The target is a CASTOR ACT domain-containing protein from Chytriomycetaceae, possibly a single domain of it.

Target sequence: MSTNTLTLSLLSDTYTIAKWKPAAIVSLWPLLLPLTEPKTPKSFFSLSVTHEEASLVVPHQIVANLQSQLELKTKDFPLSTEEGYAAFMVHGPLDFALVGILAQLTTALAKESISVFAVSTFNTDYILVKKDKAQAAIDAWKTHSNSFAVNIIQ

Starting minibinder sequence: MEILLGDYLIVITRGNLEDFPDLAELIEYIRRKFREYAKKHPDFDPFSFSVTADDPNELAMFMILKKKPQ

This is the structural model for those sequences.
């Protein structure tokens, strides 16, 4: 009998959400490209652009490195940052509906009043919670997920 | 892929890093695609775009259009 198991991996990097004026994003593009190289540990990024702002979700080291480089040449710092996110990568089963799974995972967190941010790549979803809530998130998933066995790889 | 979600039309497409060696190439591609989808869906205006990636050959590109005010 097949058992539906949903596996999540806790990524080793801490993530930061940062916002810049849209024009500043030009200087960031070369720093993002290495994140897409195959390597261990796994990493991802998200860049979203509107006419009001550019927002970036990245490993914290990317923002720290950029800030250090910019302090040497300019003071073009981000408009705001929100640091200290743990990221969980969802290991999807084949032919699995991502919307239904993400909804179940985020509903479990909401039942424990845990704030969540989610990022989708072509390959999977990443679920971000404040690092001090990471264990509570794991506990919530194990408590409130009735449709799947939830397995967490740390 | 096209998804209609409330007042938003979300277009999801796949890209390769080598097609976008700099931001200008990415922006021109996005502008061209926004023109194509705006013609196809005249009730919608270009709104925003997002690029996410965890693989150099699999950029997920999200182009979002918003329904025009009534």
């Amino acid at each position: 009998m097949s058992t539906n198991t949903l596996t999540l991996s806790l990524l080793s990097d801490t993530y930061t959400i940062a916002k810049w004026k849209p024009a500043a994003i030009v200087s960031l593009w070369p720093l993002l490209l290495p994140l897409t190289e195959p390597k261990t540990p796994k990493s991802f990024f998200s860049l979203s652009v509107t006419h009001e702002e550019a927002s970036l979700v990245v490993p914290h080291q990317i923002v720290a490195n950029l800030q250090s480089q910019l302090e040497l040449k300019t003071k073009d710092f981000p408009l705001s940052t929100e640091e200290g996110y743990a990221a969980f990568m969802v290991h999807g089963p084949l032919d699995f509906a991502l919307v239904g799974i993400l909804a179940q995972l985020t509903t479990a967190l909401a039942k424990e009043s845990i704030s969540v941010f989610a990022v989708s790549t072509f390959n999977t979803d990443y679920i971000l919670v404040k690092k001090d809530k990471a264990q509570a998130a794991i506990d919530a998933w194990k408590t409130h997920s009735n449709s799947f066995a939830v397995n967490i790889i740390q | 892929m096209e998804i209609l979600l409330g007042d938003y039309l979300i277009v999801i497409t796949r890209g390769n890093l080598e097609d976008f060696p700099d931001l200008a190439e990415l922006i021109e591609y996005i502008r061209r695609k926004f023109r194509e989808y705006a013609k196809k869906h005249p009730d919608f205006d270009p709104f925003s775009f997002s690029v996410t990636a965890d693989d150099p050959n699999e950029l997920a590109m999200f182009m979002i259009l918003k329904k025009k005010p009534q």

All structures and binding outcomes here are computational predictions, and none comes from an assay.

## Variant 1: position 60

The binder takes serine in place of Ala60, a fourth-strand residue that rests against the target's Thr121 and Phe122. Once serine is introduced, predicted binding weakens, and the parent sequence stays. The variant has no reliable docked model. A hydroxyl may be a poor fit for a snug site beside an aromatic ring.

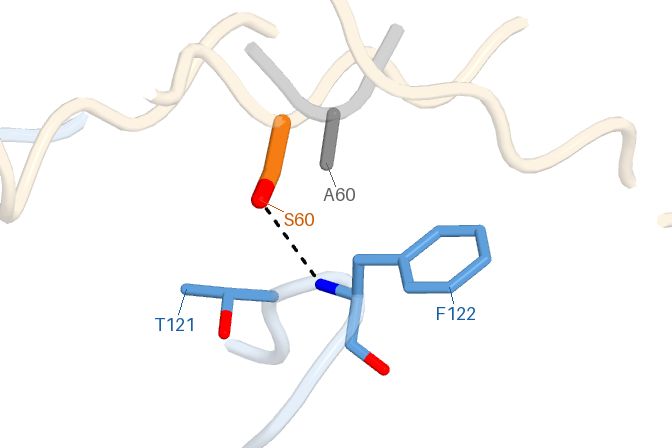
Serine in place of Ala60 near the target's Thr121 and Phe122, with the old side chain gray, the new one orange and target residues blue. These views use one predicted model apiece and draw its polar contacts as dashes; the description keeps to bonds found in a majority of the models.

## Variant 2: position 60

The same binder site against target Thr121 and Phe122 receives valine in place of Ala60. I'd call valine a loser for predicted binding, and alanine remains. Again the pose is uncertain. Since polar and nonpolar replacements both fare worse, there may be room for little more than a methyl group.

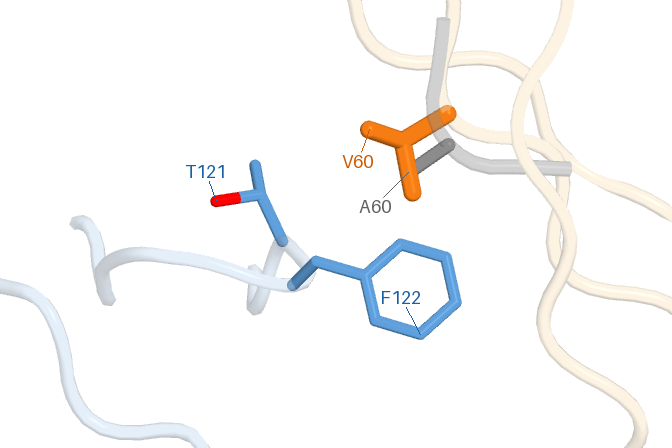
Valine in place of Ala60, with target Thr121 and Phe122.

## Variant 3: position 55

This variant has asparagine in place of Asp55, a binder loop residue that only grazes target Thr36 and Asn123. Against the parent sequence, its computed binding is judged worse, and it is dropped. No dependable pose emerges. Such faint contacts do not explain the loss, though aspartate might help shape the loop.

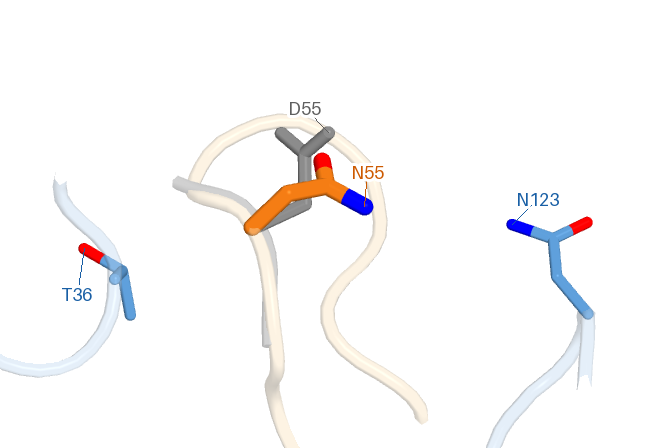
Asparagine in place of Asp55, with target Thr36 and Asn123.

## Variant 4: position 52

The binder's third strand gets glutamate in place of Thr52, which contacts target Ser46, Val119 and Thr121 and hydrogen-bonds to the backbone of Ser120. With glutamate introduced, the binder is predicted to bind far more weakly, so threonine stays. The complex cannot be modelled with confidence. A long, charged side chain probably fits badly where a compact one both packs and bonds.

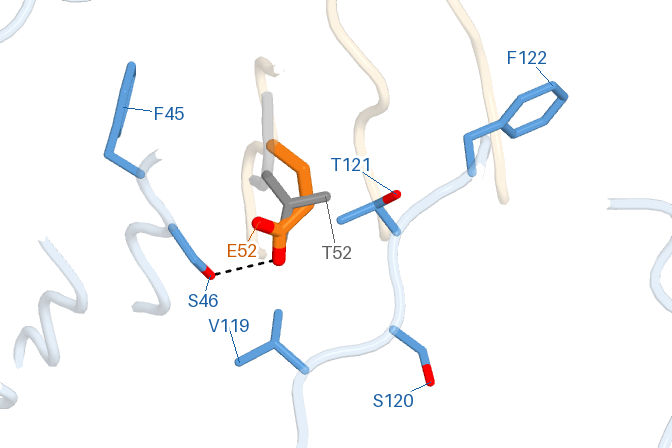
Glutamate in place of Thr52, with target residues including Ser46, Val119, Ser120 and Thr121.

## Variant 5: position 49

Next comes leucine in place of the binder's Phe49, which lies against target Val49 and pairs with it through a backbone hydrogen bond. I'd count leucine a loss for modelled binding, and it is not kept. Its placement is unresolved. Leucine offers the same backbone groups, so the ring's packing or its greater liking for strands may be what matters.

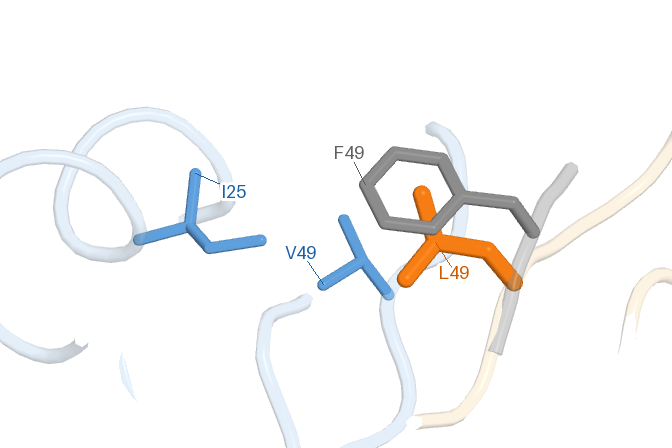
Leucine in place of Phe49, with target Ile25 and Val49.

## Variant 6: position 55

The binder loop receives leucine in place of Asp55, whose contact with target Thr36 and Asn123 is marginal. Compared with the parent sequence, predicted binding is worse, and aspartate is retained. The docking is unreliable. Leucine and the similarly shaped asparagine both remove the carboxylate, which suggests a role for that group.

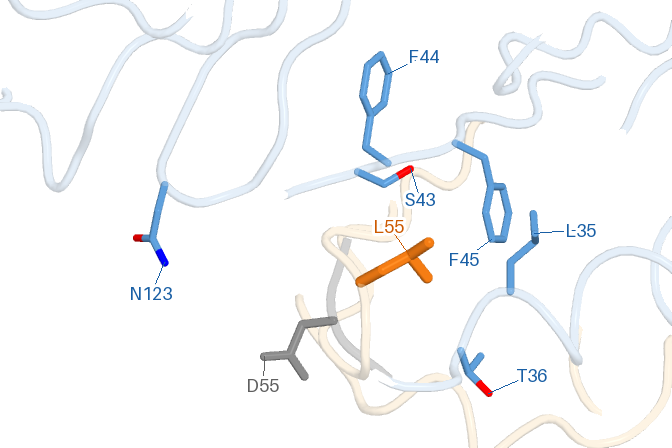
Leucine in place of Asp55, with target residues including Leu35, Thr36 and Asn123.

## Variant 7: positions 22 and 54

Two binder loops change together, with glutamate in place of both Asp22 and Asp54. Asp22 just brushes target Trp29. Asp54 packs against target Lys42, Phe44, Thr121 and Tyr126, forms a salt bridge with Lys42, and hydrogen-bonds to Thr121, Asn123 and Tyr126.

Once both glutamates are in, the binder is expected to bind more weakly, and the pair is discarded. There is no trustworthy pose. Lengthening residue 54 could push its carboxylate out of register with its partners, but neither mutation is tested alone.

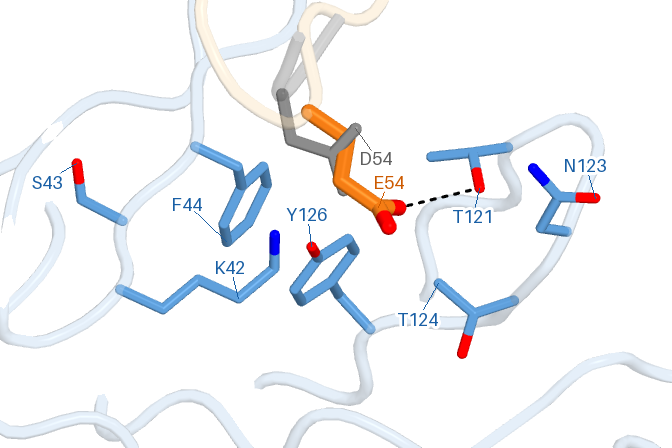
Glutamate in place of Asp54, with target residues including Lys42, Phe44, Thr121, Asn123 and Tyr126.

## Variant 8: position 20

This variant puts aspartate in place of Phe20, a binder loop residue at the fringe of target Trp29. I'd call it a loser for computed binding, and the parent sequence is unchanged. The model settles on no clear arrangement. The old contact is too light to explain this, although a charge could disturb the binder's own packing.

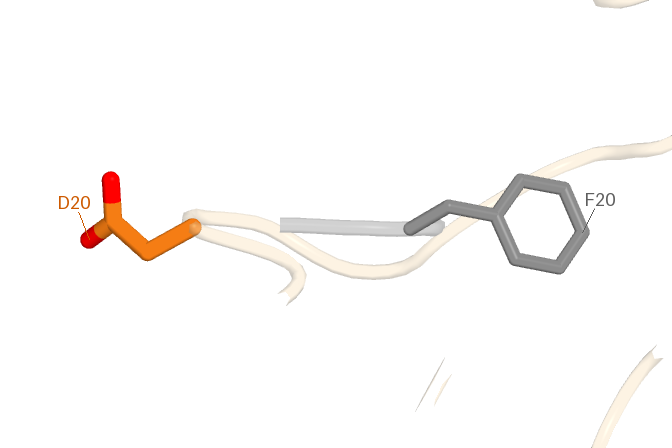
Aspartate in place of Phe20, laid onto the parent's pose, with no target residue close enough to draw.

## Variant 9: positions 56 and 58

One binder loop takes valine in place of Pro56 and alanine in place of Glu58. The proline sits against target Thr36, Glu37 and Pro38, and the glutamate against Phe122. The variant's predicted binding is judged worse than the parent's, and both mutations are dropped. Its pose is doubtful. Lost loop rigidity, lost packing on Phe122, or both could be responsible.

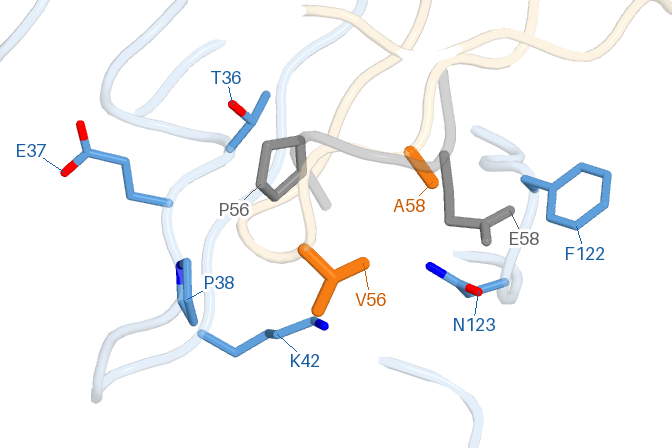
Valine in place of Pro56 and alanine in place of Glu58, laid onto the parent's pose, with target residues including Thr36, Glu37, Pro38 and Phe122.

## Variant 10: position 50

The third strand receives threonine in place of the binder's Ser50, which touches and hydrogen-bonds to the target's Ser48. Once threonine is introduced, predicted binding becomes far tighter, and this variant becomes the parent sequence.

Threonine makes the same contacts, so they do not account for the gain. It keeps the hydroxyl while adding a branch that favors strand geometry, and it may steady the segment that pairs with the target.

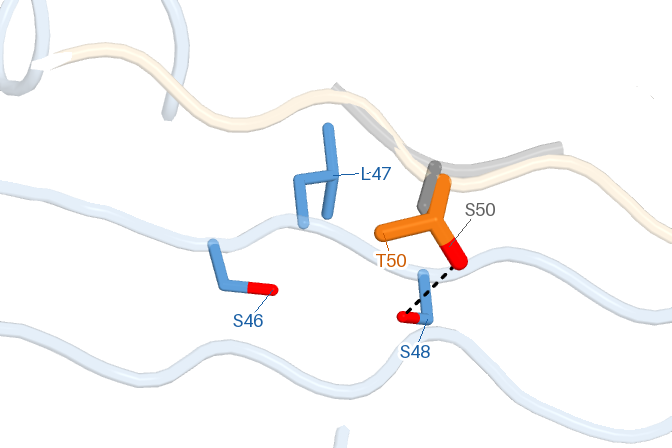
Threonine in place of Ser50, with target Ser46, Leu47 and Ser48.

## Variant 11: position 26

The binder's first helix gets tryptophan in place of Leu26, which leans on target Trp29. I'd call tryptophan a heavy loser for predicted binding, so leucine stays. No credible complex results. The larger ring system probably crowds the target's tryptophan or the binder's own core.

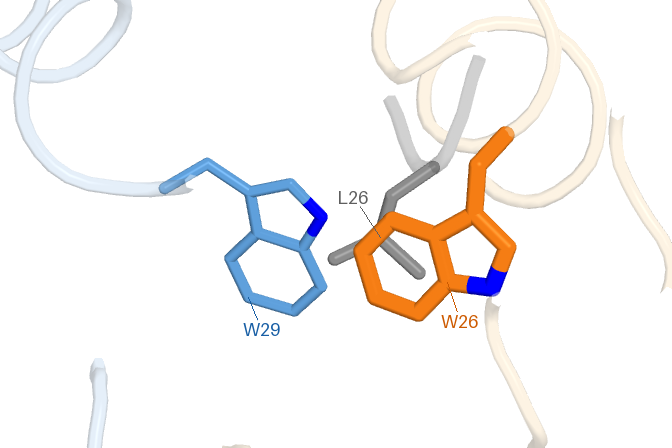
Tryptophan in place of Leu26, laid onto the parent's pose, with target Trp29.

## Variant 12: positions 59 and 62

The binder's fourth strand takes isoleucine in place of Leu59, which has no lasting target contact, and glutamine in place of Phe62, which skims target Ser120. Against the parent sequence, modelled binding is judged far worse, and the pair is rejected.

Neither new residue holds a contact. Binder Thr52 trades its hydrogen bond to the target's Ser120 backbone for one to Ser46. Binder Asp54 loses its bonds to target Thr121 and Asn123 and gains a backbone bond to Lys42. Altered packing within the binder may shift these residues, though neither mutation can be singled out.

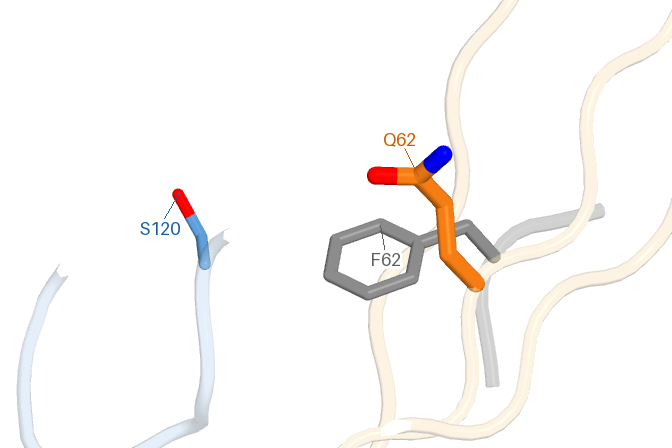
Glutamine in place of Phe62, with target Ser120.

## Variant 13: position 23

This variant has alanine in place of Leu23, a first-helix binder residue that in the current parent packs against target Ile25, Val26 and Trp29. With alanine introduced, the binder is predicted to bind far more tightly. It becomes the parent sequence, retaining Thr50.

Alanine reaches only target Val26, but binder Phe20 and Leu59 now settle against target Trp29, and binder Phe49 against Ile25. The leucine may have been propping the surfaces apart, so that trimming it lets other hydrophobic residues close in.

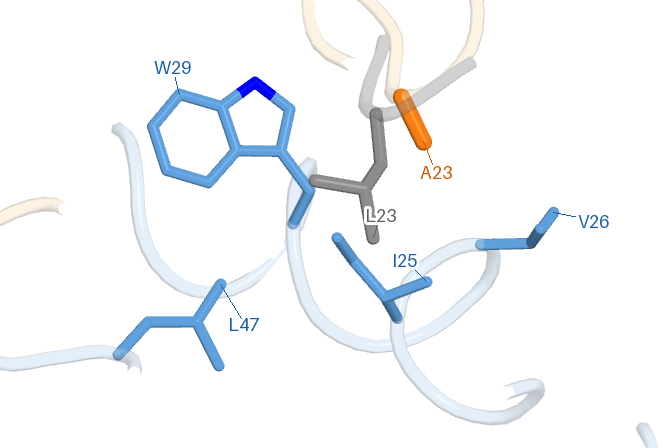
Alanine in place of Leu23, with target Ile25, Val26, Trp29 and Leu47.

## Variant 14: positions 12 and 56

The binder takes threonine in place of Ile12, which contacts target Phe122 from the second strand, and isoleucine in place of Pro56, which now rests on target Thr36 and Pro38. I'd count the pair a loss for computed binding, and neither is carried forward.

Thr12 has no persistent target contact, and Ile56 only brushes Thr36. Thinner packing at either site could explain the result. Both variants that replace Pro56 fare worse, but each carries another mutation.

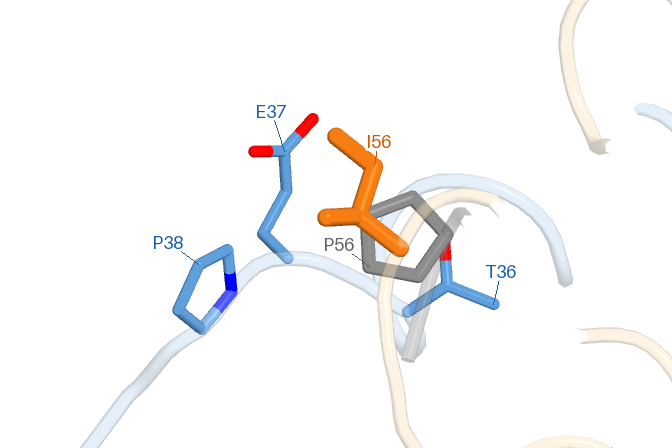
Isoleucine in place of Pro56, with target Thr36, Glu37 and Pro38.

## Variant 15: position 53

The third strand gets proline in place of the binder's Ala53, which packs against target Phe45 and shares a backbone hydrogen bond with it. Compared with the parent sequence, predicted binding is worse, and alanine stays.

Proline touches target Thr36 and Phe45, but the backbone bond is gone. Binder Thr52 switches its hydrogen bond from the target's Ser120 backbone to Ser46. Binder Asp54 gains a bond to the backbone of target Phe122 but stops packing on Lys42 and Phe44. Lacking an amide hydrogen, proline probably frays the end of the strand pairing.

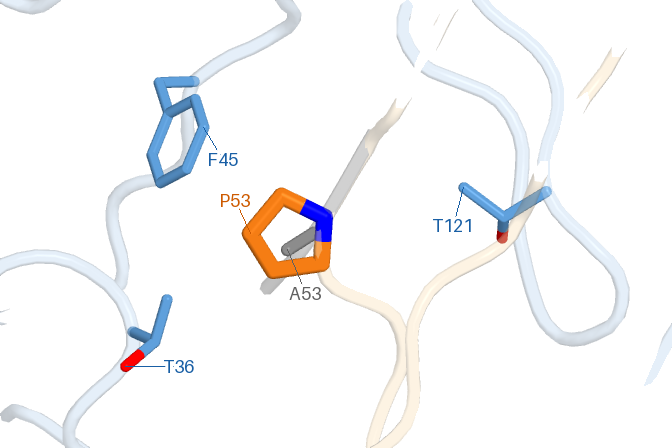
Proline in place of Ala53, with target Thr36, Phe45 and Thr121.

## Variant 16: positions 17 and 48

This variant combines phenylalanine in place of Leu17, a binder loop residue against target Leu33, with glycine in place of the binder's Ser48, a third-strand residue against target Thr50. Once both are introduced, the binder is expected to bind more tightly, and the variant becomes the parent sequence.

Phe17 spreads across target Trp29, Leu32, Leu33 and Phe45, while Gly48 only grazes target Val49 and Thr50. Binder Val51 gains packing on target Phe45, and binder Thr52 loses it on Thr121. An aromatic ring filling this hydrophobic patch is a plausible cause, but the two mutations are not separated.

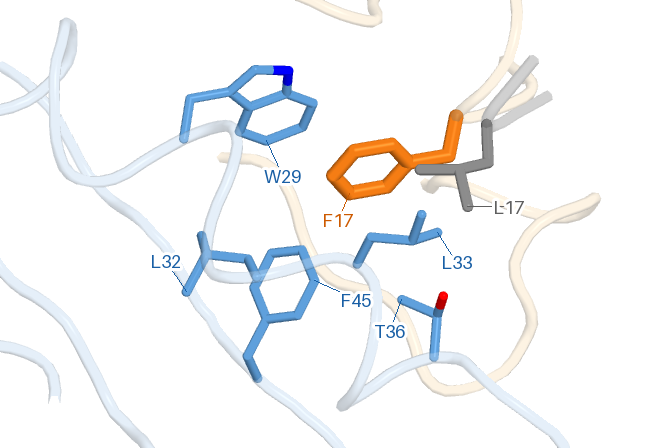
Phenylalanine in place of Leu17, with target Trp29, Leu32, Leu33, Thr36 and Phe45.

## Variant 17: position 55

The binder loop receives isoleucine in place of Asp55, still only lightly touching target Thr36 and Asn123. I'd call isoleucine a loser for modelled binding, and aspartate remains.

Isoleucine packs against target Leu35 and Thr36, but binder Phe17 loses target Trp29 and Leu32, and binder Val51 loses Phe45. As asparagine and leucine also fare worse, aspartate may hold the loop in a shape that seats the rest of the binder.

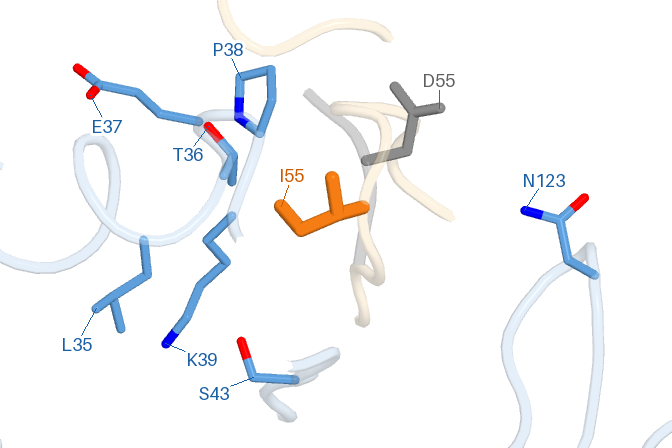
Isoleucine in place of Asp55, with target residues including Leu35, Thr36 and Asn123.

## Variant 18: position 11

The binder's second strand takes glycine in place of Val11, which makes no sustained contact with the target. Against the parent sequence, predicted binding is judged about equivalent, and the parent is kept. Glycine makes no steady contact either, consistent with a position outside the interface.

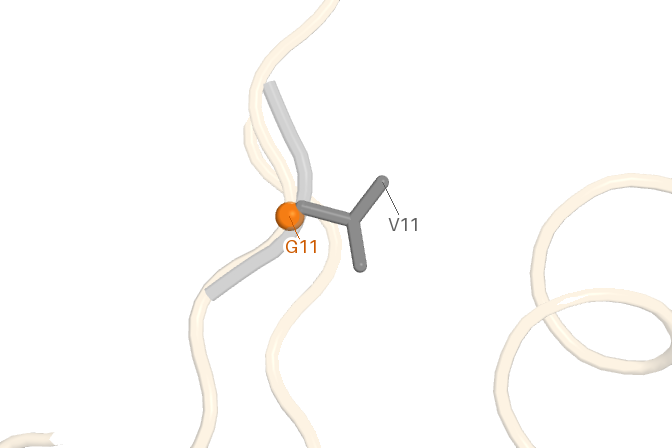
Glycine in place of Val11, with no target residue close enough to draw.

## What the predictions favor

The best design carries phenylalanine in place of Leu17, alanine in place of Leu23, glycine in place of Ser48 and threonine in place of Ser50. Its interface is modelled with confidence, and its predicted binding is far better than the starting design's.

Final sequence: MEILLGDYLIVITRGNFEDFPDAAELIEYIRRKFREYAKKHPDFDPFGFTVTADDPNELAMFMILKKKPQ

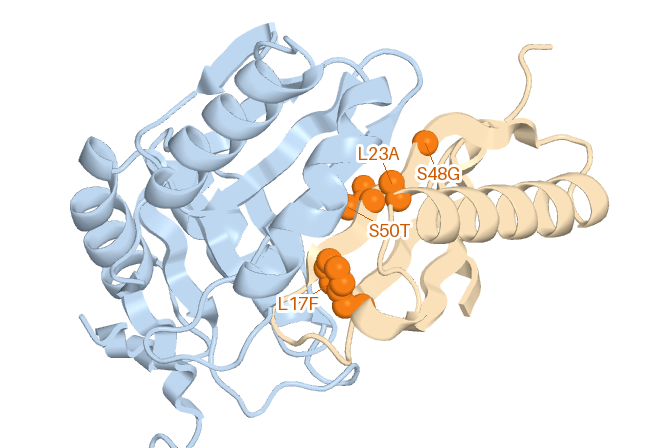
The final complex, with the target pale blue, the binder pale orange and side chains that differ from the start as orange spheres.

The predictions favor a binder strand whose Phe49, Val51 and Ala53 pair backbone to backbone with target Val49, Leu47 and Phe45. That strand does best with an aromatic ring at 49 and threonines at 50 and 52, which hydrogen-bond to target Ser48 and the Ser120 backbone. In the adjoining loop, the short carboxylate of binder Asp54 bonds to target Thr121, Asn123 and Tyr126. Binder Arg14 and Ala60 flank target Phe122, and position 60 prefers to stay small.

Around target Trp29, the models favor hydrophobic residues of the right size: binder Phe17, Phe20, Leu26, Val51 and Leu59, with a small alanine at 23 against target Val26.

They disfavor extra bulk at binder positions 23, 26 and 60, aspartate at 20, glutamate at 52 and proline at 53. Binder Asp55 is worth keeping despite its faint contacts. Changes to Asp54, Pro56, Leu59 and Phe62 also call for caution, although that evidence comes only from paired mutations.